The target is the flavoprotein NrdI from Lactobacillales: MTTLRILYTSISGNTKEFVESLQAYAAKEHKIDTDLPLIDLTEISDVTPDHEETTPYFAFVPTYLSSSNGIKNGDDELLTEALGEYISYKDNRKFCLGVIGSGDPLYEDQYVLTARQYSEKFGFPVLADYEQGGNDKDVARIYLTLRSAAEKQSK

The starting binder is a nanobody, numbered sequentially along its chain: QVQLQESGGGLVAAGGSLRLSCAASGNIFSTLYFGWYRQAPGKERELVASIGKNGFSNYADSVKGRFTISRDNAKNTVYLAMASLKPEDTAVYYCAARRPGGPYRFIRNPKAYAYWGQGTQVTVSS

Predicted starting complex, target first:
Amino acid sequence: MTTLRILYTSISGNTKEFVESLQAYAAKEHKIDTDLPLIDLTEISDVTPDHEETTPYFAFVPTYLSSSNGIKNGDDELLTEALGEYISYKDNRKFCLGVIGSGDPLYEDQYVLTARQYSEKFGFPVLADYEQGGNDKDVARIYLTLRSAAEKQSK
Amino acid sequence: QVQLQESGGGLVAAGGSLRLSCAASGNIFSTLYFGWYRQAPGKERELVASIGKNGFSNYADSVKGRFTISRDNAKNTVYLAMASLKPEDTAVYYCAARRPGGPYRFIRNPKAYAYWGQGTQVTVSS
């Protein structure tokens, strides 16, 4: 196992910053022990062409509930449709090992809603969550979670 | 440039099933995202289900497990299969379409949808 693959979507930039911190953390760990995997990042947006995935990956999605566009708060989430569409393309869903979600605990029942919806729709587990933009402890914890999930699939 | 026409509405007993169809005109069907909305008397129009170009679908909590949205790109048609119908499902059902990305990025916001059908009545008797 040499590389953990992450497909992500980012609304406010918080998810992008977090996965970049994960990537930097993985690079540091790899220098200490070359058996520890690197991280490859791919941002999925509405301009990303559909491609068939043939190797395992993880999905990172934020939950972003919009009150900023004049819509009723709590009922609408900002769209992560680009990543959901990408995962729906051909057999891409079967290569996803799981989803990692971010959320705001002030959302209560809607905490990490998008990740939970992905898990229900596609059948892969929610592997981890973190609050808002996360912190260094979240980075270390989630790197271990991703490694553990990838090792289970490589049997 | 895109015209939508619903069909399949009608009167049905509670517990029954209906299948709505939305025929779309134009040459961009395969690039569009679709939604089914419904509006009961005195209520705001609400999203029931949505589907993207690759089949990524979303449902209102009130219809999960009972309704299924699907699309057939060869027939330029979107479907809403409705099962286990309840009197509270009584409404005019509208087919709507949008392009991905646009200035309205919330799937529940009806302003995100540029094209609308005229609606079909579904009435569920108790």

All structures and outcomes here are computed predictions, not experimental measurements.

Q: The first round swaps the binder's Asn54 to Arg and Gly101 to Arg. Asn54, in CDR2, hydrogen-bonds to target Asp50 and Glu85 and rests against Ser88 and Tyr89; Gly101, in CDR3, grazes target Asp46 and Glu81. How would this variant fare?

A: Likely far worse than the starting design, which remains our reference. No reliable pose emerges, so neither arginine can be singled out.

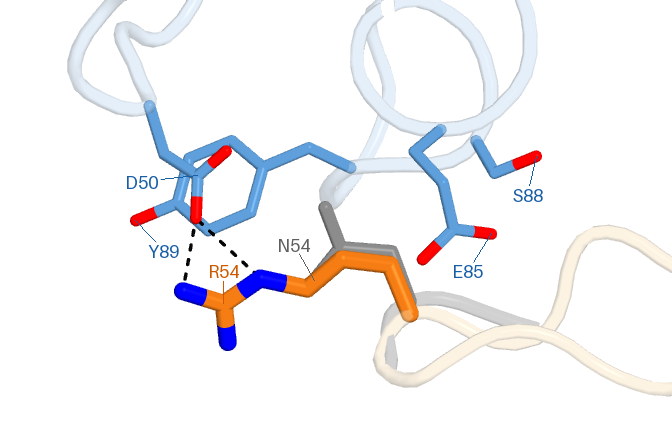
Binder Asn54 to Arg near target Asp50, Glu85 and Tyr89, with the old side chain gray, the new one orange and target residues blue. Here and below, any dashes link polar atoms that lie close in one sampled model; the text follows the consensus of the predictions, so the two can differ.

Q: True or false: swapping only Gly101 to Leu, where the binder skims target Asp46 and Glu81, weakens binding.

A: False; predicted binding is roughly equal, and the reference stays. The pose shifts, but leucine merely brushes target Asp46, apparently finding little to pack against.

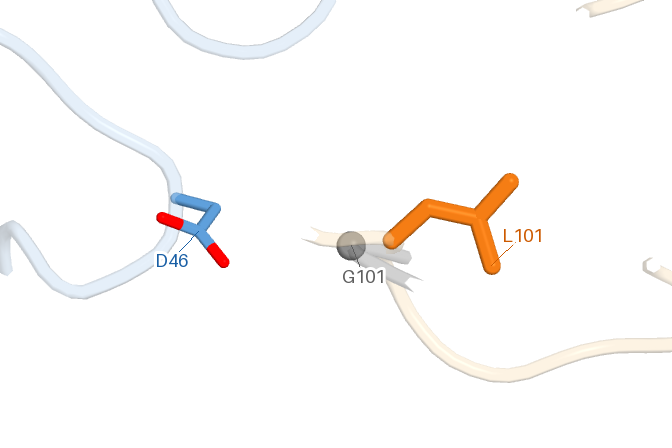
Binder Gly101 to Leu beside target Asp46.

Q: Do Phe56 to Glu and Arg105 to Trp push affinity up or down? Binder Phe56 lies against the target's helices at Glu81, Gly84, Glu85, Tyr118, Lys121 and Phe122, while Arg105 just reaches target Leu79.

A: Sharply down, by prediction, with no credible pose. A negative charge between target glutamates is a plausible cause, though the tryptophan may contribute.

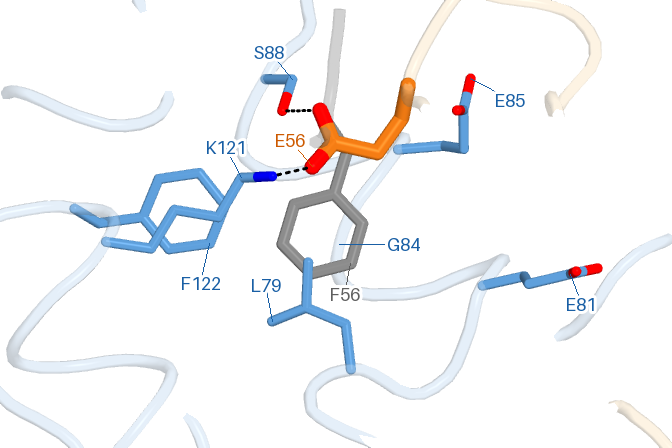
Binder Phe56 to Glu among target Glu81, Glu85, Lys121 and Phe122.

Q: Would Tyr33 to His and Phe56 to His compromise the binder's hold? Tyr33, in CDR1, leans on target Glu81 and Glu85, part of the patch Phe56 covers.

A: Yes, probably severely. His33 keeps its packing and adds a hydrogen bond to target Glu81, but His56 loses target Glu81 and Tyr118. The smaller, more polar ring may cover this patch poorly.

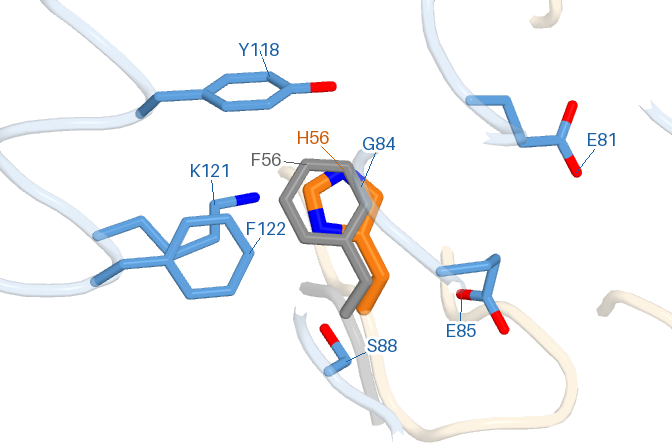
Binder Phe56 to His facing target Glu81, Tyr118 and Phe122.

Q: Binder Lys53 forms a salt bridge with target Asp50 and a backbone hydrogen bond to Glu85. Gly55 skims that glutamate, and Arg108 bonds to target Asp76 and the backbone of Asp75. Are Lys53 to Arg, Gly55 to Asn and Arg108 to Ser an upgrade?

A: Yes, a predicted upgrade, and all three enter the reference. Arg53 keeps lysine's bonds and adds packing against target Glu85, Asn55 stays peripheral, and Ser108 hydrogen-bonds to target Asp76. As the pose shifts, binder Gly52 replaces Phe56 in making a backbone bond to target Glu85. Arginine's broader contact may help, but the credit cannot be divided.

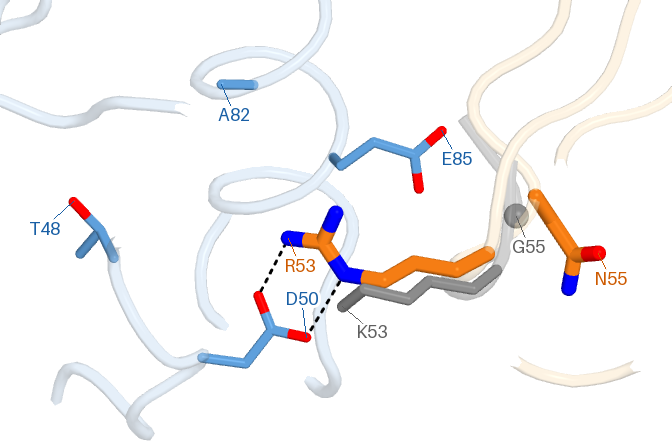
Binder Lys53 to Arg and Gly55 to Asn near target Asp50 and Glu85.

Q: Were the binder to carry Gly52 to Ile, Phe56 to Leu and Phe106 to Leu, how would it fare? Gly52's backbone bonds to target Glu85, Phe56 covers the helical patch, and Phe106 meets target Leu65, Ser66 and Glu77.

A: Likely far worse than the reference, with no dependable pose. Crowding at position 52 or the loss of either aromatic ring could be responsible.

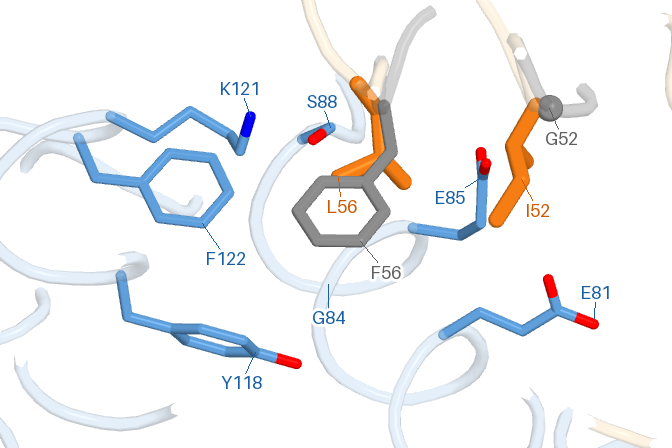
Binder Phe56 to Leu and Gly52 to Ile, overlaid on the earlier pose near target Glu85 and Phe122.

Q: Binder Asn54 links target Asp50 and Glu85, Ser57's backbone bonds to target Lys121, and Tyr104 grazes target Leu78. True or false: Asn54 to Ser, Ser57 to Asp and Tyr104 to Gly loosen binding.

A: True, and the predicted loss is large. Asp57 gains a salt bridge to target Lys121, but Ser54 loses target Asp50, Tyr89 and the bond to Glu85's backbone. Serine may be too short for this network, and Gly104 may make CDR3 floppier.

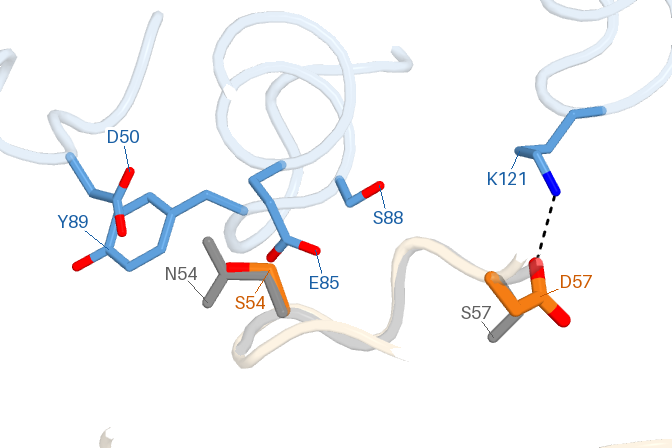
Binder Asn54 to Ser and Ser57 to Asp with target Asp50, Glu85 and Lys121.

Q: Which way do Gly52 to Tyr, Asn54 to Asp and Pro100 to Ala move affinity? Binder Gly52 and Asn54 both bond to target Glu85, while Pro100 lightly touches target Glu81.

A: Far down, the prediction suggests, and no convincing pose appears. Asp54 would bring negative charge to an acidic site, and tyrosine may not fit where glycine sits.

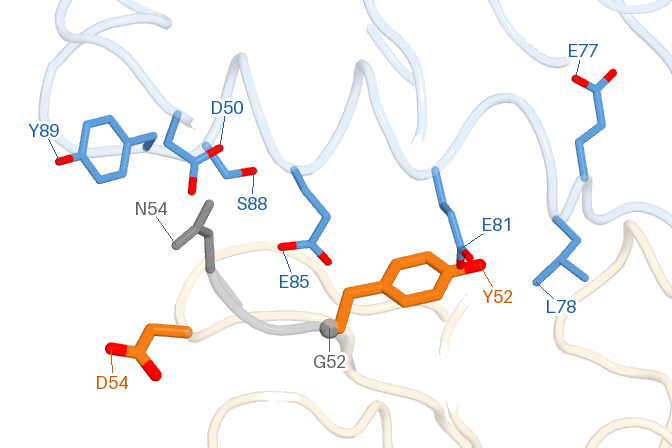
Binder Asn54 to Asp and Gly52 to Tyr, overlaid on the earlier pose near target Asp50, Glu81 and Glu85.

Q: Would Asn54 to His and Asn58 to Leu weaken the binder's grip? Asn54 ties into target Asp50 and Glu85, whereas Asn58 hardly reaches target Lys121.

A: Yes, that is the expectation. In a shifted pose, Leu58 meets target Glu81, and His54 keeps a bond to target Asp50 but loses the one to Glu85's backbone. That loss may outweigh the new packing.

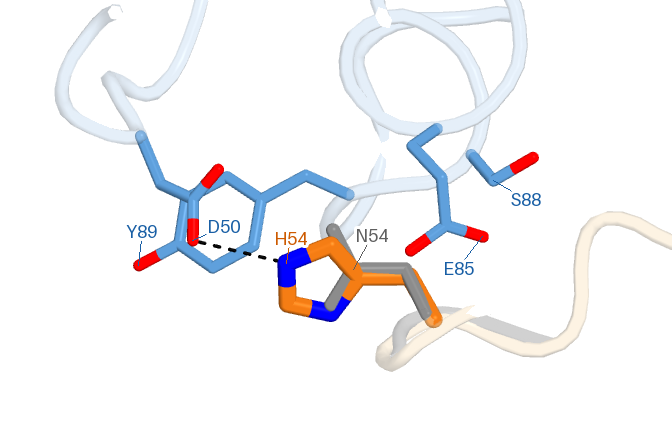
Binder Asn54 to His beside target Asp50, Glu85, Ser88 and Tyr89.

Q: Do Phe56 to Tyr, Ser57 to Gly and Phe106 to Lys improve on the reference? Binder Phe56 occupies the helical patch, Ser57 bonds to target Lys121, and Phe106 contacts target Leu65, Ser66 and Glu77.

A: No, this round is a steep predicted downgrade, without a trustworthy pose to explain it. An awkward hydroxyl, a looser backbone and a charge replacing a nonpolar ring are all candidates.

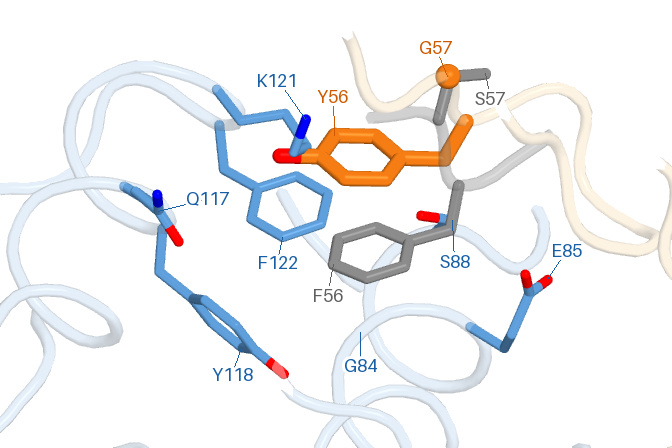
Binder Phe56 to Tyr and Ser57 to Gly near target Tyr118, Lys121 and Phe122.

Q: How would the binder fare with Asn54 to His alone, at its contact with target Asp50, Glu85, Ser88 and Tyr89?

A: Likely worse than the reference. His54 again misses the backbone of target Glu85. Binder Gly52 loses its bond to that glutamate and Arg53 its packing, although Phe56 regains a bond. This isolated swap suggests that asparagine's compact amide has a geometry histidine cannot copy.

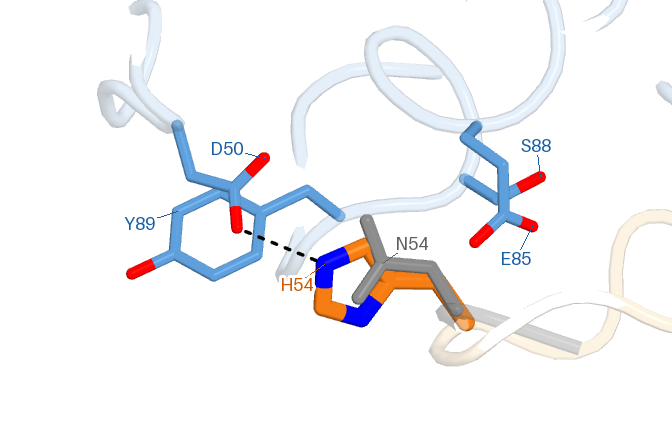
Binder Asn54 to His with target Asp50, Glu85 and Tyr89.

Q: True or false: swapping the binder's Tyr33 to Ser, removing a ring that rests on target Glu81 and Glu85, weakens binding.

A: False; it is predicted to bind more tightly and becomes the reference. Ser33 hydrogen-bonds to target Glu81, and the pose shifts: binder Asn58 meets target Leu79, Arg98 forms a salt bridge with target Asp46, and Phe106 leaves target Leu65 and Ser66. A small polar side chain seems to let the loops settle more favorably. His33 also bonded to that glutamate, but the accompanying Phe56 swap obscures its effect.

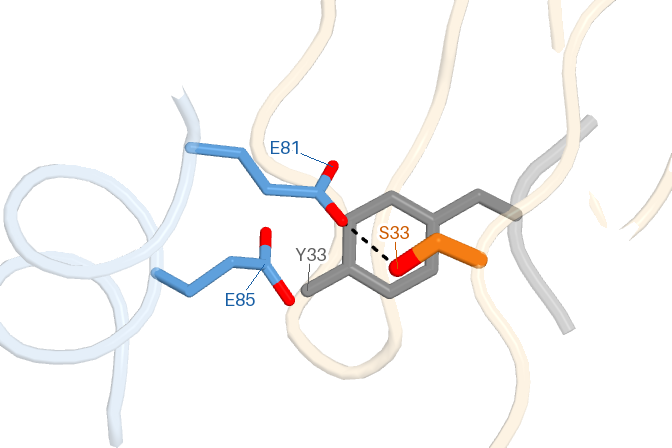
Binder Tyr33 to Ser beside target Glu81 and Glu85.

Q: Do Ser57 to Asp and Arg105 to Pro raise or lower affinity? Binder Ser57's backbone bonds to target Lys121, and Arg105 now lies against target Ile11 and bonds to its backbone.

A: They raise predicted affinity, and both join the reference. Asp57 keeps the backbone bond and adds a salt bridge to target Lys121, while Pro105 retains only the packing against target Ile11. Charge pairing, a stiffer CDR3 or both may help. Asp57 now looks an unlikely culprit in its earlier round.

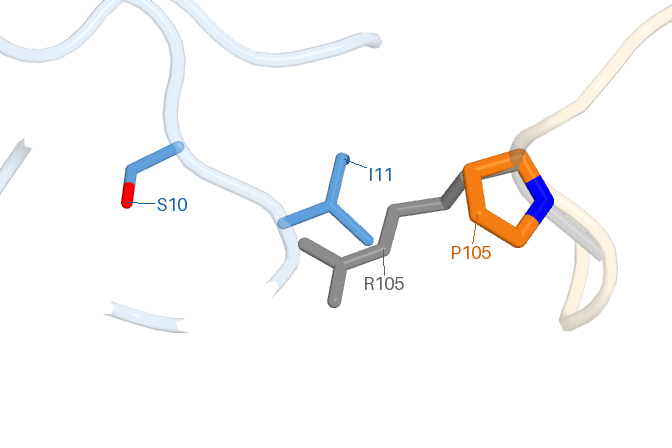
Binder Arg105 to Pro beside target Ser10 and Ile11.

Q: Would Asn55 to Ser and Pro105 to Ile compromise the hold? Binder Asn55 only brushes target Glu85, while Pro105 sits against target Ile11.

A: Yes, the modelled hold weakens. Ser55 remains peripheral, but Ile105 leaves target Ile11 and scarcely reaches Leu78. In the shifted pose, binder Phe106 also loses target Ile11, and Ser33 its bond to target Glu81. Proline may have been keeping CDR3 in a useful shape.

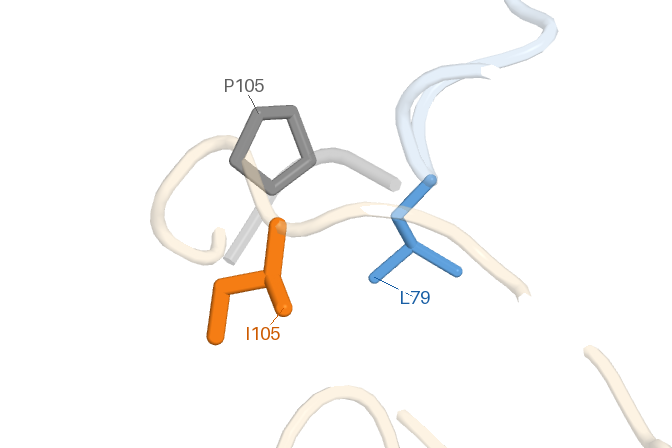
Binder Pro105 to Ile near target Leu79, with the old binder overlaid on the new pose.

Q: Are Ser50 to Arg, Phe56 to Leu and Phe106 to Leu an upgrade? Binder Ser50 grazes target Glu81, Phe56 spans the helical patch, and Phe106 now contacts target Ile11, Tyr64, Leu78 and Thr80.

A: No, they are a large predicted downgrade. Arg50 forms salt bridges with target Glu81 and Glu85, but Leu56 loses target Glu81 and Tyr118, and Leu106 keeps only target Tyr64 among its former partners. The new charge pairs apparently cannot make up for lost aromatic packing.

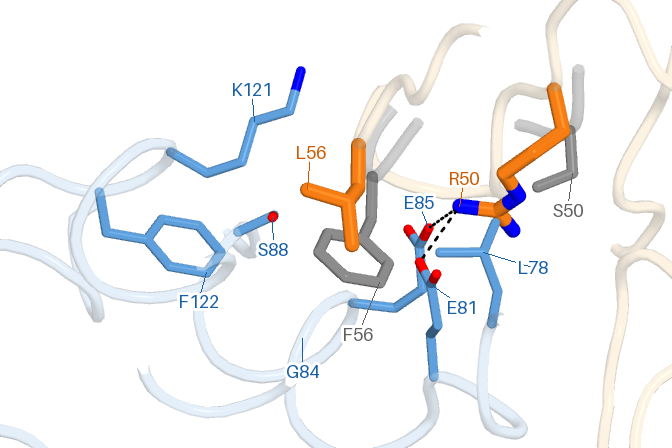
Binder Phe56 to Leu and Ser50 to Arg among target Glu81, Glu85 and Phe122.

Q: How would a binder carrying Phe106 to Leu, Ile107 to Gly and Ser108 to Gly compare? Phe106 nestles among the target's loops, and Ser108 skims them. Ile107 pairs backbones with target Leu79 and presses against it and Glu81.

A: Likely worse than the reference. Leu106 keeps target Tyr64 and Thr80 but loses Ile11 and Leu78, and the glycines make only glancing contact. Less nonpolar surface and a more flexible loop could both matter.

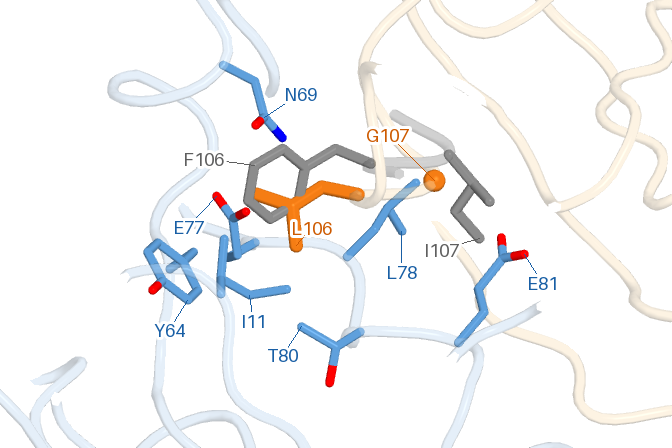
Binder Phe106 to Leu and Ile107 to Gly near target Ile11, Tyr64, Leu78 and Thr80.

Q: Binder Asn54 bonds to target Asp50 and Glu85, Gly101's backbone now bonds to target Asp46, and Ser108 brushes target Glu77 through Leu79. True or false: Asn54 to Leu, Gly101 to Val and Ser108 to Arg weaken binding.

A: True; predicted binding is far weaker, and the binder cannot be placed with confidence. Leucine's side chain cannot make asparagine's hydrogen bonds, a plausible cause, though the other swaps may contribute.

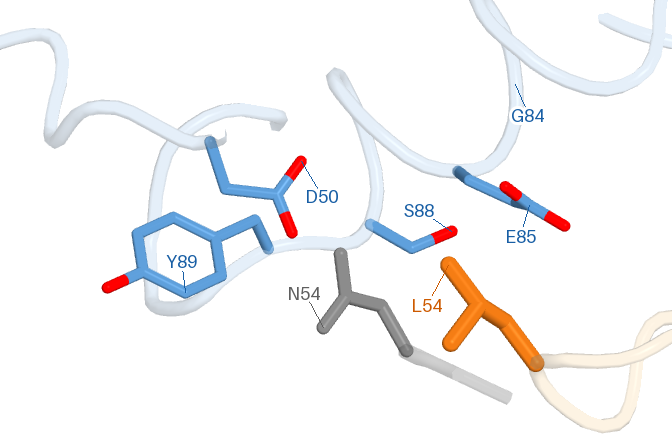
Binder Asn54 to Leu facing target Asp50, Glu85, Ser88 and Tyr89.

The best design carries Tyr33 to Ser, Lys53 to Arg, Gly55 to Asn, Ser57 to Asp, Arg105 to Pro and Arg108 to Ser. It has a confidently modelled interface and is predicted to bind far better than the start.

Its sequence is: QVQLQESGGGLVAAGGSLRLSCAASGNIFSTLSFGWYRQAPGKERELVASIGRNNFDNYADSVKGRFTISRDNAKNTVYLAMASLKPEDTAVYYCAARRPGGPYPFISNPKAYAYWGQGTQVTVSS

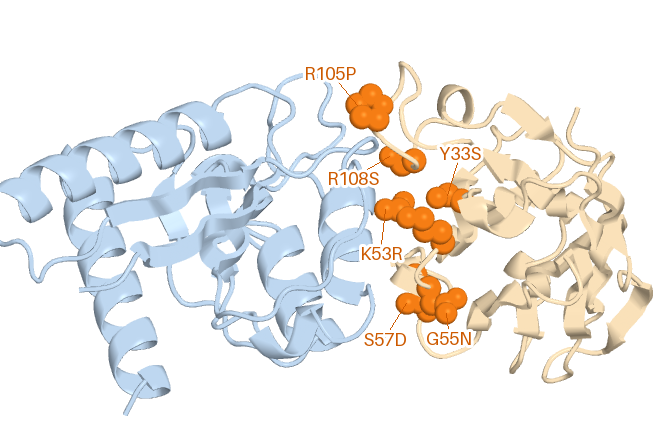
The final complex, with the target pale blue, the binder pale orange and side chains that differ from the start as orange spheres.

Against NrdI, the predictions favor a binder anchored by CDR2. Asn54 supplies a compact, neutral amide for target Asp50 and Glu85, and Phe56 lays a nonpolar ring across the helices around target Gly84, Tyr118 and Phe122. Every round replacing either fares worse, though only Asn54 to His is tested alone. Around them, the favored charges complement the surface: binder Arg53 meets target Asp50, Asp57 meets target Lys121, and Arg98 meets target Asp46 and Glu81. In CDR1, a small hydrogen-bonding serine at position 33 gives the only predicted gain traceable to a single swap.

In CDR3, the predictions favor nonpolar side chains against the target's loops, with Pro105 and Phe106 at target Ile11 and Ile107 along target Leu79, although this evidence comes from combined swaps. They argue against trimming these side chains, crowding binder Gly52, putting negative charge at binder positions 54 or 56, or trading aromatic packing for extra salt bridges.